Student: The target is a BolA family transcriptional regulator from Gammaproteobacteria: MNEQDLMQRIKEIYPDAEISVAGESCSFEVNVTTPAFADMKSLQRQRSILTLFNQEIASGELHALTIRAKTPDEVAAS

The starting binder is an antibody Fv: VH: EVKLQESGAELVKPGASVKLSCKASGYTSTEYDYDWVKQRPGQGLEWIGNIEGSSGKINYNEKFKNKATLTVDTSSSTAYMQLSSLTSDDSAVYYCARDELIIIRGKFKDYYFWGQGTSVTVSS VL: DIVMTQSQKFMSTSVGDRVSITCKASQNVIGLLSWYQQKPGKSPKPLIYWAGNRKTGVPDRFTGSRSGTDFTLTISNVQSEDLADYFCEQDFLKHNTFGAGTKLELK

Folding the sequences together gives this model.
């Protein structure tokens, strides 16, 4: 699993998202910023991204995925 | 296992308010929401809204934003819903549900749990 | 709001049969769809989450599947205790919305 694969899968769901990825091999931190999150509960933002990697989580190929999912307004307010 | 205990049945007069409670136990996650759902007799389910347990952020169905007020007391693990200006249309069973996200050994744990429901009857 | 359509209001079956209950989303919900069982006087019982994952304690005869925005709950080897109402729910981009339900009954 590489950074490009992570970003591509997320972009298929959230094509207008700004995405940054950190980490390596089996542990990643992902920041996703999109106005699409405004109509979503925080827990469901995480689920929408986690479901893209069910196979890798189940196989153990992906050990940790930390997701920070915010709207542009939420990022500006921090 | 997460368990939700909702408050007892309510018989109330039109125009009154009622506050329903939902006490949680057996949970292990710090990432959780409480959902509230309405079901009139013989009818389907309507989502009222949710409250995020850690942040206190509230999301209302527009239909219910002037009817329901959601709160949570984290110290007692109890979610509340107040229904105001009651009418006969508010007579229903009201469910709370607790939504959690937990991952253990590459598997998601059971993370959506329902209370037994609270019957509210608004009578003239 | 995302509309969840269960076109079958009633389905007749016999014990031992295989039945499929359908639910269609009005837009992409990316598989964040749940199935519930409800019997009279009882709260909804979660069966399936994320379109295809069974909740703990749900028999293997219940399976969920997805094709785009079309979702299916399949009950193989129907038992008498499976006679109930079945609802889908989406919890993705909009307020949570439920299908109107499908009542499974004996022929």
């Amino acid at each position: 699993m590489n950074e490009q694969d992570l970003m591509q899968r997320i972009k298929e769901i959230y094509p207008d998202a700004e995405i940054s990825v950190a980490g390596e091999s089996c542990s990643f931190e992902v920041n996703v910023t999109t106005p699409a999150f405004a109509d979503m509960k925080s827990l469901q933002r995480q689920r929408s991204i986690l479901t893209l990697f069910n196979q890798e989580i189940a196989s153990g190929e992906l050990h940790a995925l930390t997701i920070r999912a915010k709207t542009p307004d939420e990022v500006a307010a921090s | 296992e997460v368990k939700l205990q909702e408050s007892g049945a309510e018989l109330v007069k039109p125009g009154a308010s009622v506050k329903l409670s939902c006490k949680a136990s057996g949970y292990t996650s710090t990432e959780y929401d409480y959902d509230w759902v309405k079901q009139r007799p013989g009818q389907g389910l309507e989502w009222i809204g949710n409250i995020e347990g850690s942040s206190g952020k509230i999301n209302y169905n527009e239909k219910f934003k002037n009817k329901a007020t959601l709160t949570v007391d984290t110290s007692s693990s109890t979610a509340y819903m107040q229904l105001s200006s009651l009418t006969s249309d508010d007579s229903a069973v009201y469910y709370c549900a607790r939504d959690e996200l937990i991952i253990i050994r590459g598997k998601f744990k059971d993370y959506y749990f329902w209370g037994q429901g609270t019957s509210v009857t608004v009578s003239s | 709001d995302i509309v969840m359509t269960q076109s079958q209001k009633f389905m007749s079956t016999s014990v031992g049969d295989r039945v499929s209950i359908t639910c269609k989303a009005s837009q992409n919900v990316i598989g964040l769809l749940s199935w519930y069982q409800q019997k009279p006087g009882k709260s909804p019982k979660p069966l399936i989450y994320w379109a295809g994952n069974r909740k703990t304690g749900v028999p293997d005869r219940f399976t969920g599947s997805r094709s785009g925005t079309d979702f299916t709950l399949t009950i193989s080897n129907v038992q008498s205790e499976d006679l109930a109402d079945y609802f889908c729910e989406q919890d993705f981009l909009k307020h949570n919305t439920f299908g109107a339900g499908t009542k499974l009954e004996l022929k």

How does it sit?

Tutor: The structures are computed, so every binding effect is a prediction rather than a measurement. Numbering is sequential along each chain; I label binder residues heavy or light, and unlabelled residues are the target's.

The Fv straddles a target helix. Heavy L101, I103 and F108 gather around L50, while light L32 and W50 cover R47 and T51. Heavy D99 pairs with R47, light D91 pairs with K41, and light F92 lies against M40.

Student: The first step is heavy K57E/I103L. The lysine sits near the like-charged R45, and the isoleucine contacts L50. Which binds more tightly, variant or start?

Tutor: Neither; their predictions look equivalent, so the start remains the incumbent. The glutamate finds no lasting partner, and the leucine only grazes L50 and L65. Reduced repulsion may offset looser packing.

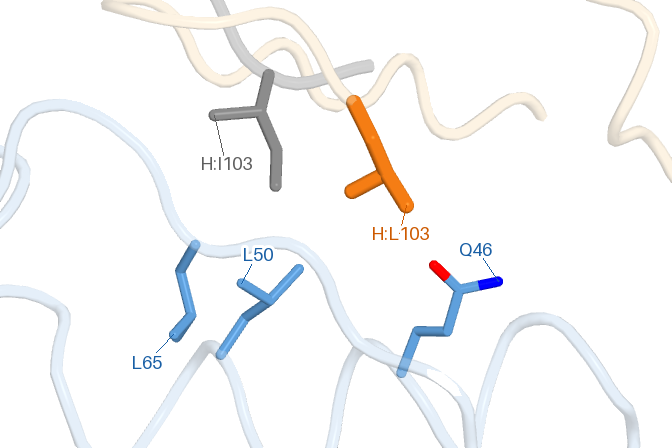
Heavy I103L near target Q46, L50 and L65, with the old binder overlaid on the new pose: old side chain gray, new orange, target blue. Only one of the repeated predictions is pictured each time, with dashes for its possible hydrogen bonds; the description keeps to bonds found in a majority of the models.

Student: Heavy D33 contacts L43, and heavy Y111 brushes R47. What's the verdict on heavy D33L/Y111W?

Tutor: Unfavourable, with weaker predicted binding. The leucine shifts to K41, and the tryptophan makes no stable contact. Removing an acid near this basic patch may contribute.

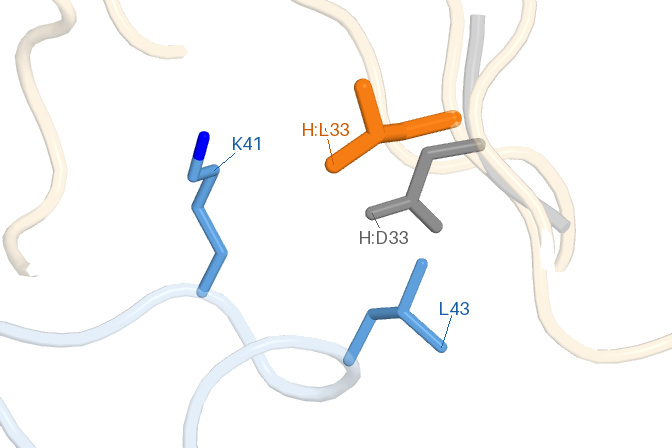
Heavy D33L with target K41 and L43.

Student: Heavy N50 grazes K41, while light D91 salt-bridges it and hydrogen-bonds Q44. Does heavy N50R/light D91G hurt binding?

Tutor: Yes, in the model it does. The glycine keeps only a backbone bond to Q44, and the arginine puts positive charge beside K41. Heavy D33 and D99 now pair with that lysine, apparently without compensating.

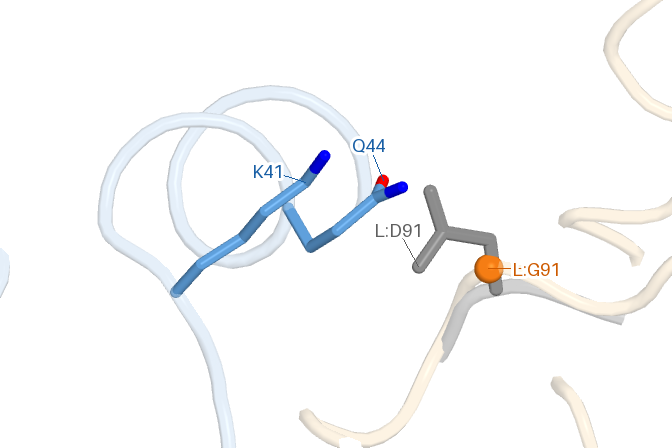
Light D91G with target K41 and Q44.

Student: Light I30 touches I13 and S48; light F92 touches M40 and S48. Does light I30G/F92Y leave binding unchanged?

Tutor: No, predicted binding goes down. The glycine loses both contacts, the tyrosine retains only M40, and light D91 loses its K41 bridge. Thinner packing is a plausible cause.

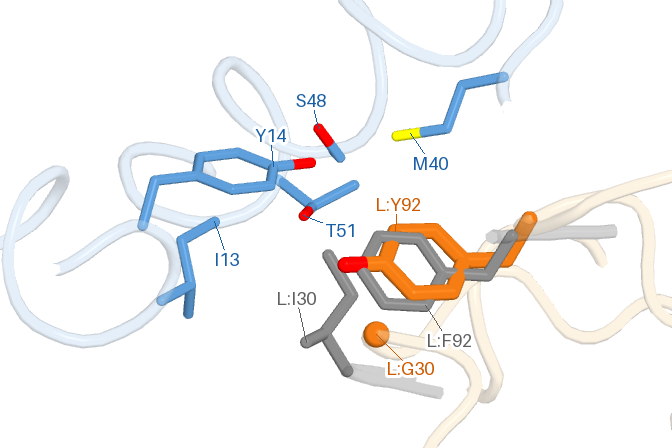
Light I30G/F92Y with target I13, M40 and S48.

Student: Light G52 has no lasting contact, and light K94 skims D39. Compare light G52S/K94I with the incumbent: which binds more tightly?

Tutor: The variant is predicted to, and becomes the incumbent. The isoleucine nestles against D39, M40 and K41, with a backbone-to-backbone hydrogen bond to D39. The serine stays off the target, so the isoleucine's fit is the likelier explanation, though neither mutation is tested alone.

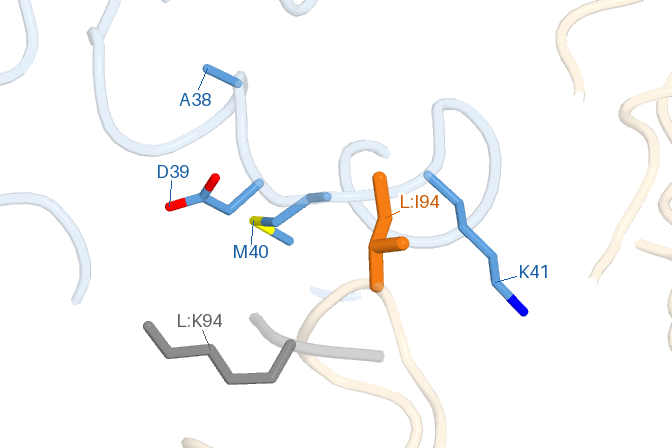
Light K94I with target A38, D39, M40 and K41.

Student: Heavy E31 now hydrogen-bonds Q46, and light F92 rests on M40. What's the verdict on heavy E31K/light F92W?

Tutor: Unfavourable: computed binding weakens. The tryptophan keeps M40, but the lysine loses Q46 and merely brushes L43. Either the missing hydrogen bond or the larger ring could be responsible.

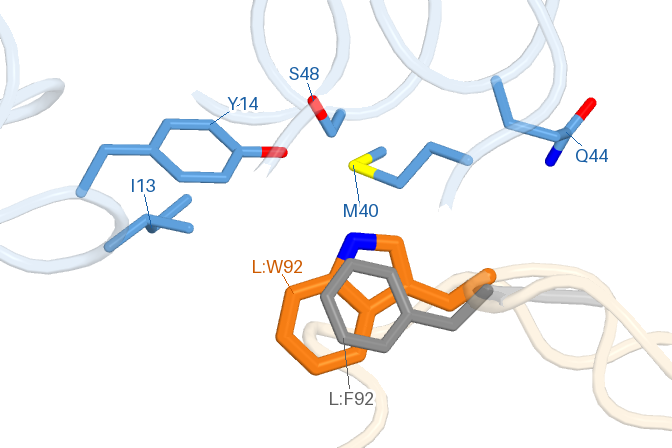
Light F92W with target Y14, M40 and Q44.

Student: Light I30 contacts S48, while light G31 and L33 have no regular target partners. Does light I30L/G31V/L33V hurt binding?

Tutor: No, it is predicted to help, and all three carry forward. Light L30 reaches both I13 and S48, light V31 meets T51, and light V33 stays out of contact. The loop seems to offer a broader nonpolar surface.

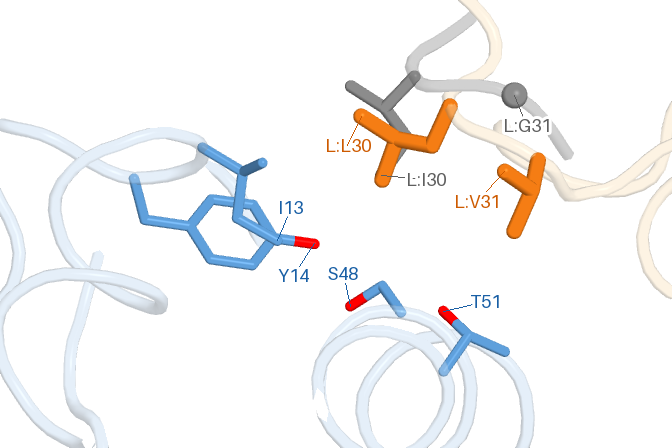
Light I30L/G31V with target I13, S48 and T51.

Student: Heavy F108 covers L50 and I57, light L32 covers R47 and S48, and light F92 covers M40. Does heavy F108I with light L32Y/F92I leave binding unchanged?

Tutor: No, modelled binding falls. Heavy I108 adds T51, but light Y32 loses S48 and light I92 loses M40. R47 also gives up its bonds to heavy D99 and E100, suggesting that the altered shapes disturb the centre of the interface.

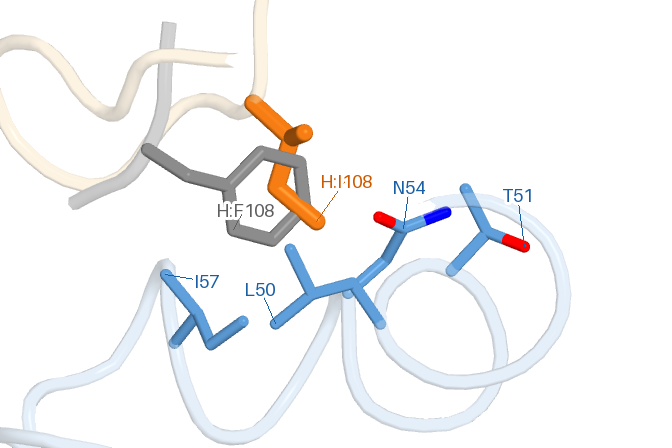
Heavy F108I with target L50, T51 and I57.

Student: Heavy D110 salt-bridges R47, and light F92 still meets M40. Which binds more tightly, heavy D110E/light F92W or the incumbent?

Tutor: The incumbent, by a wide predicted margin. The glutamate keeps the bridge and the tryptophan adds a hydrogen bond to Y14, while heavy E100 loses its backbone bond to R47. Longer side chains may strain the fit, but the contacts hardly explain so large a drop.

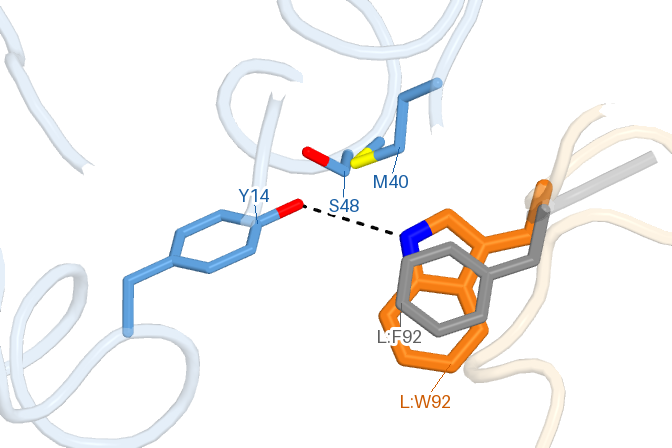
Light F92W with target Y14, M40 and S48.

Student: Heavy E31 bonds to Q46, light V31 contacts T51, and light L93 grazes D39 and M40. What's the verdict on heavy E31D with light V31P/L93G?

Tutor: Very unfavourable, with much weaker predicted binding. The shorter acid loses its Q46 bond, and K41 separates from heavy D35 and N50. Proline keeps T51 and glycine skims D39 and K41, but both could change their loops' conformations.

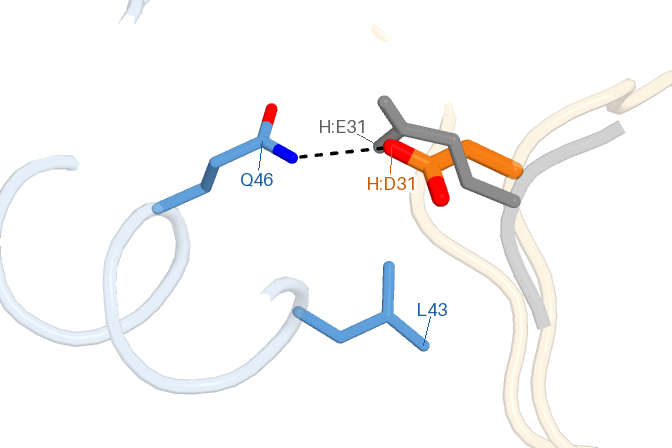
Heavy E31D with target L43 and Q46.

Student: Light L30 meets I13 and S48, light V31 meets T51, and light D91 holds K41 and Q44. Does light L30F/V31T/D91G hurt binding?

Tutor: Yes, the predicted loss is large. Phenylalanine finds no stable contact, threonine scarcely reaches T51, and glycine cannot bridge K41. Losses of packing and charge pairing probably add up.

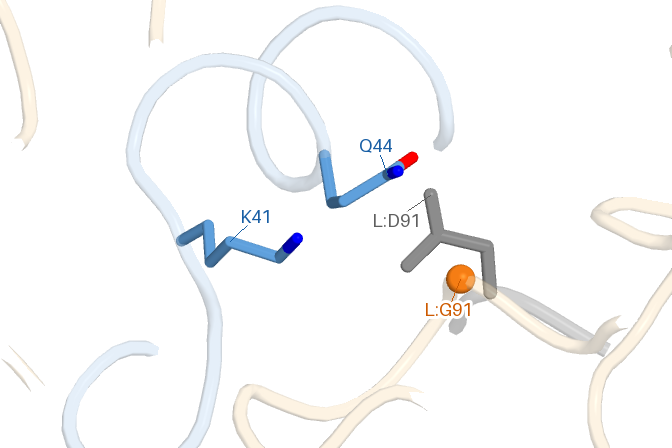
Light D91G with target K41 and Q44.

Student: Heavy D99 touches L43 and bridges R47; heavy F108 lies on L50 and I57. Does heavy D99G/F108S leave binding unchanged?

Tutor: Yes, essentially unchanged in the prediction, so the incumbent stays. Glycine only brushes L43 and R47, and serine loses contact. The contacts don't explain this tolerance, although heavy D110 may be partner enough for R47.

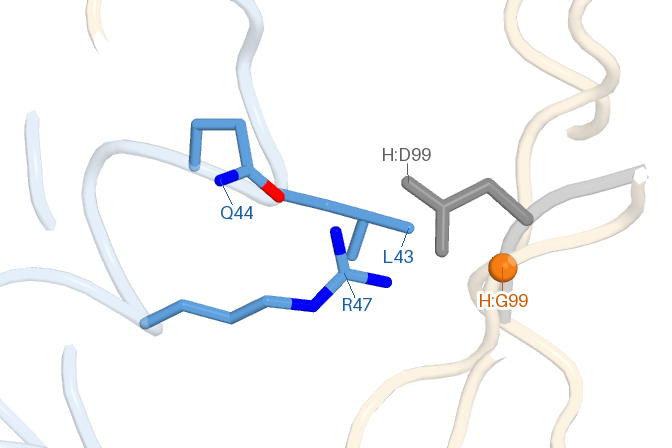
Heavy D99G with target L43, Q44 and R47.

Student: Light L30 contacts I13 and S48, light L93 skims D39 and M40, and light I94 lies along D39 to K41. Which binds more tightly, light L30V/L93H/I94R or the incumbent?

Tutor: The incumbent is expected to. Arginine salt-bridges D39 and histidine's backbone bonds to Q44, but arginine gives up M40 and K41, and valine loses S48. New polar bonds may not repay lost packing, since polar groups must shed water to form them.

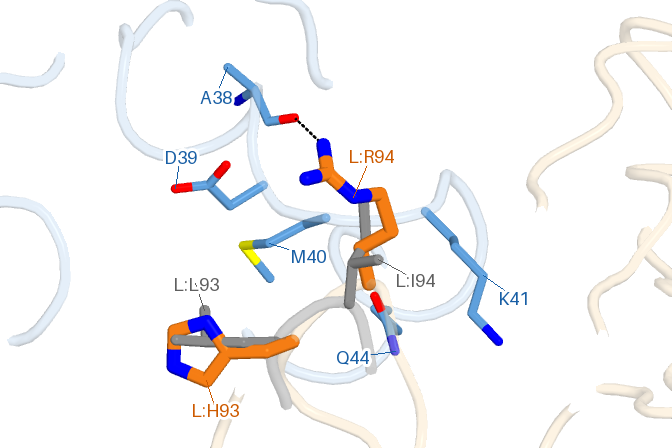
Light L93H/I94R with target D39, M40, K41 and Q44.

Student: Heavy N50 rests against K41, and heavy D99 engages L43 and R47. What's the verdict on heavy N50L/D99I?

Tutor: Unfavourable, with weaker modelled binding. The new residues still touch K41 and L43, but R47 loses its bridges to heavy positions 99 and 110 and its bond to heavy E100. Unlike glycine, isoleucine may disrupt the arginine's other partnerships, though the leucine could also contribute.

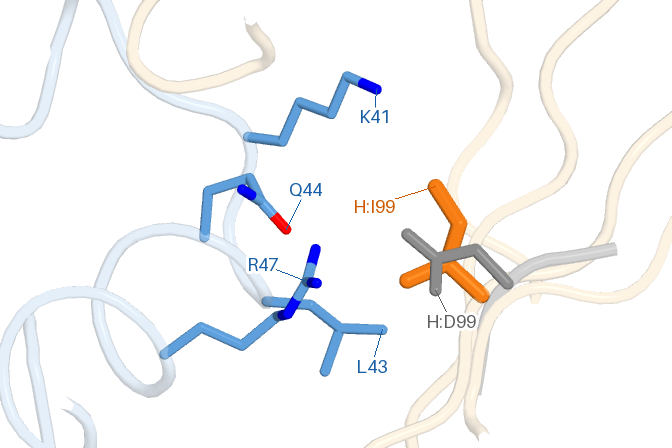
Heavy D99I with target K41, L43 and R47.

Student: Heavy K107 grazes I57, and heavy F108 contacts L50 and I57. Does heavy K107P/F108W hurt binding?

Tutor: No, predicted binding is about the same, and the incumbent stays. Proline makes no lasting contact, while tryptophan adds N54. This edge appears tolerant of side-chain size.

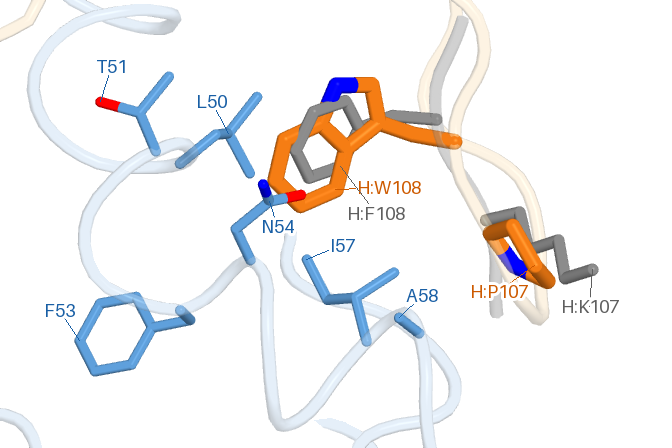
Heavy K107P/F108W with target L50, N54 and I57.

Student: Heavy N50 contacts K41, and heavy E52 lightly touches S42. Does heavy N50E/E52N leave binding unchanged?

Tutor: No, computed binding drops sharply. The glutamate touches K41 without forming a salt bridge, the asparagine disengages, and heavy E31 loses Q46. Exact placement of the acid may matter, but the size of the loss is unexplained.

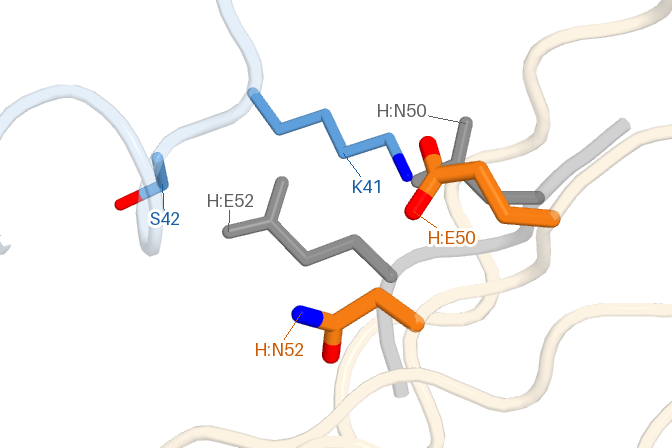
Heavy N50E/E52N with target K41 and S42.

Student: Heavy D99 bridges R47, and light D91 bridges K41. Which binds more tightly, heavy D99H/light D91N or the incumbent?

Tutor: The predictions favour the incumbent. Histidine hydrogen-bonds R47, and asparagine bonds to Q44 and R47, but both salt bridges disappear. Neutral partners probably suit this basic patch less well.

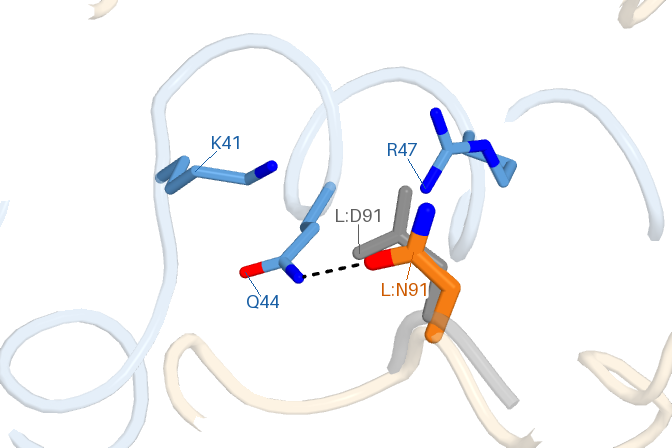
Light D91N with target K41, Q44 and R47.

Student: Heavy Y34 has no regular target contact, and heavy K107 just reaches I57. What's the verdict on heavy Y34I/K107G?

Tutor: Favourable: predicted binding improves, and this step is kept. Isoleucine stays off the target and glycine only skims I57 and H63. Elsewhere, heavy E52 gains K41 and light W50 gains L50. The benefit may be indirect, through loop shape, and cannot be assigned to either mutation.

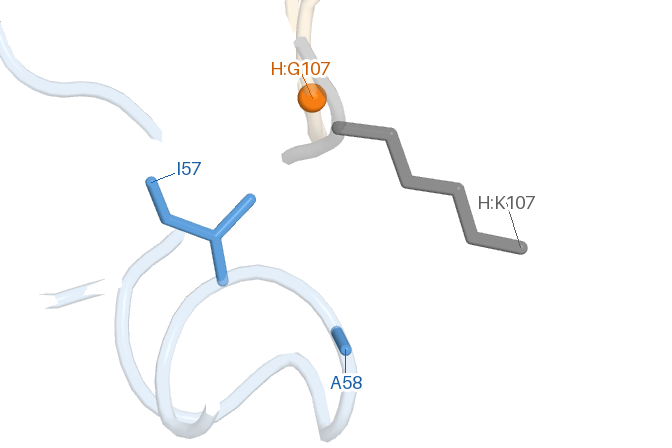
Heavy K107G with target I57 and A58.

Student: Which design is best overall?

Tutor: The one carrying heavy Y34I/K107G and light I30L/G31V/L33V/G52S/K94I. It is predicted to bind far better than the start, with a confidently modelled interface. Its sequence is: VH: EVKLQESGAELVKPGASVKLSCKASGYTSTEYDIDWVKQRPGQGLEWIGNIEGSSGKINYNEKFKNKATLTVDTSSSTAYMQLSSLTSDDSAVYYCARDELIIIRGGFKDYYFWGQGTSVTVSS VL: DIVMTQSQKFMSTSVGDRVSITCKASQNVLVLVSWYQQKPGKSPKPLIYWASNRKTGVPDRFTGSRSGTDFTLTISNVQSEDLADYFCEQDFLIHNTFGAGTKLELK

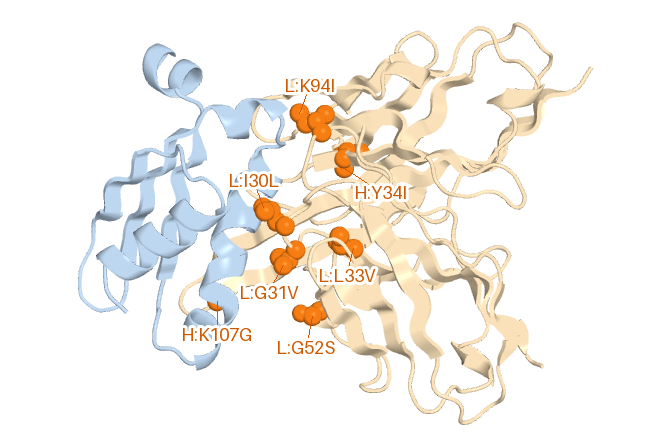
The final complex, with the target pale blue, the binder pale orange and side chains differing from the start as orange spheres.

Student: So what does this target want from a binder?

Tutor: The predictions favour an acidic centre with nonpolar flanks. Light D91 and heavy D35 pair with K41, while heavy D99 and D110 pair with R47. Around them, medium-sized aliphatic residues fit well: light L30 on I13, light V31 on T51, light L32 on R47 and S48, and light I94 along D39 and M40. Light F92 adds a ring against M40, and light W50 and heavy L101 cover L50.

Heavy 108 accepts varied sizes, and heavy 99 tolerates glycine in the one combination tried. Every variant replacing light D91, light F92 or heavy N50 is predicted weaker, though always alongside other mutations. The models therefore favour keeping those three, and avoiding positive charge beside K41, leaving R47 without an acid, or trading snug light-chain packing for extra polar bonds.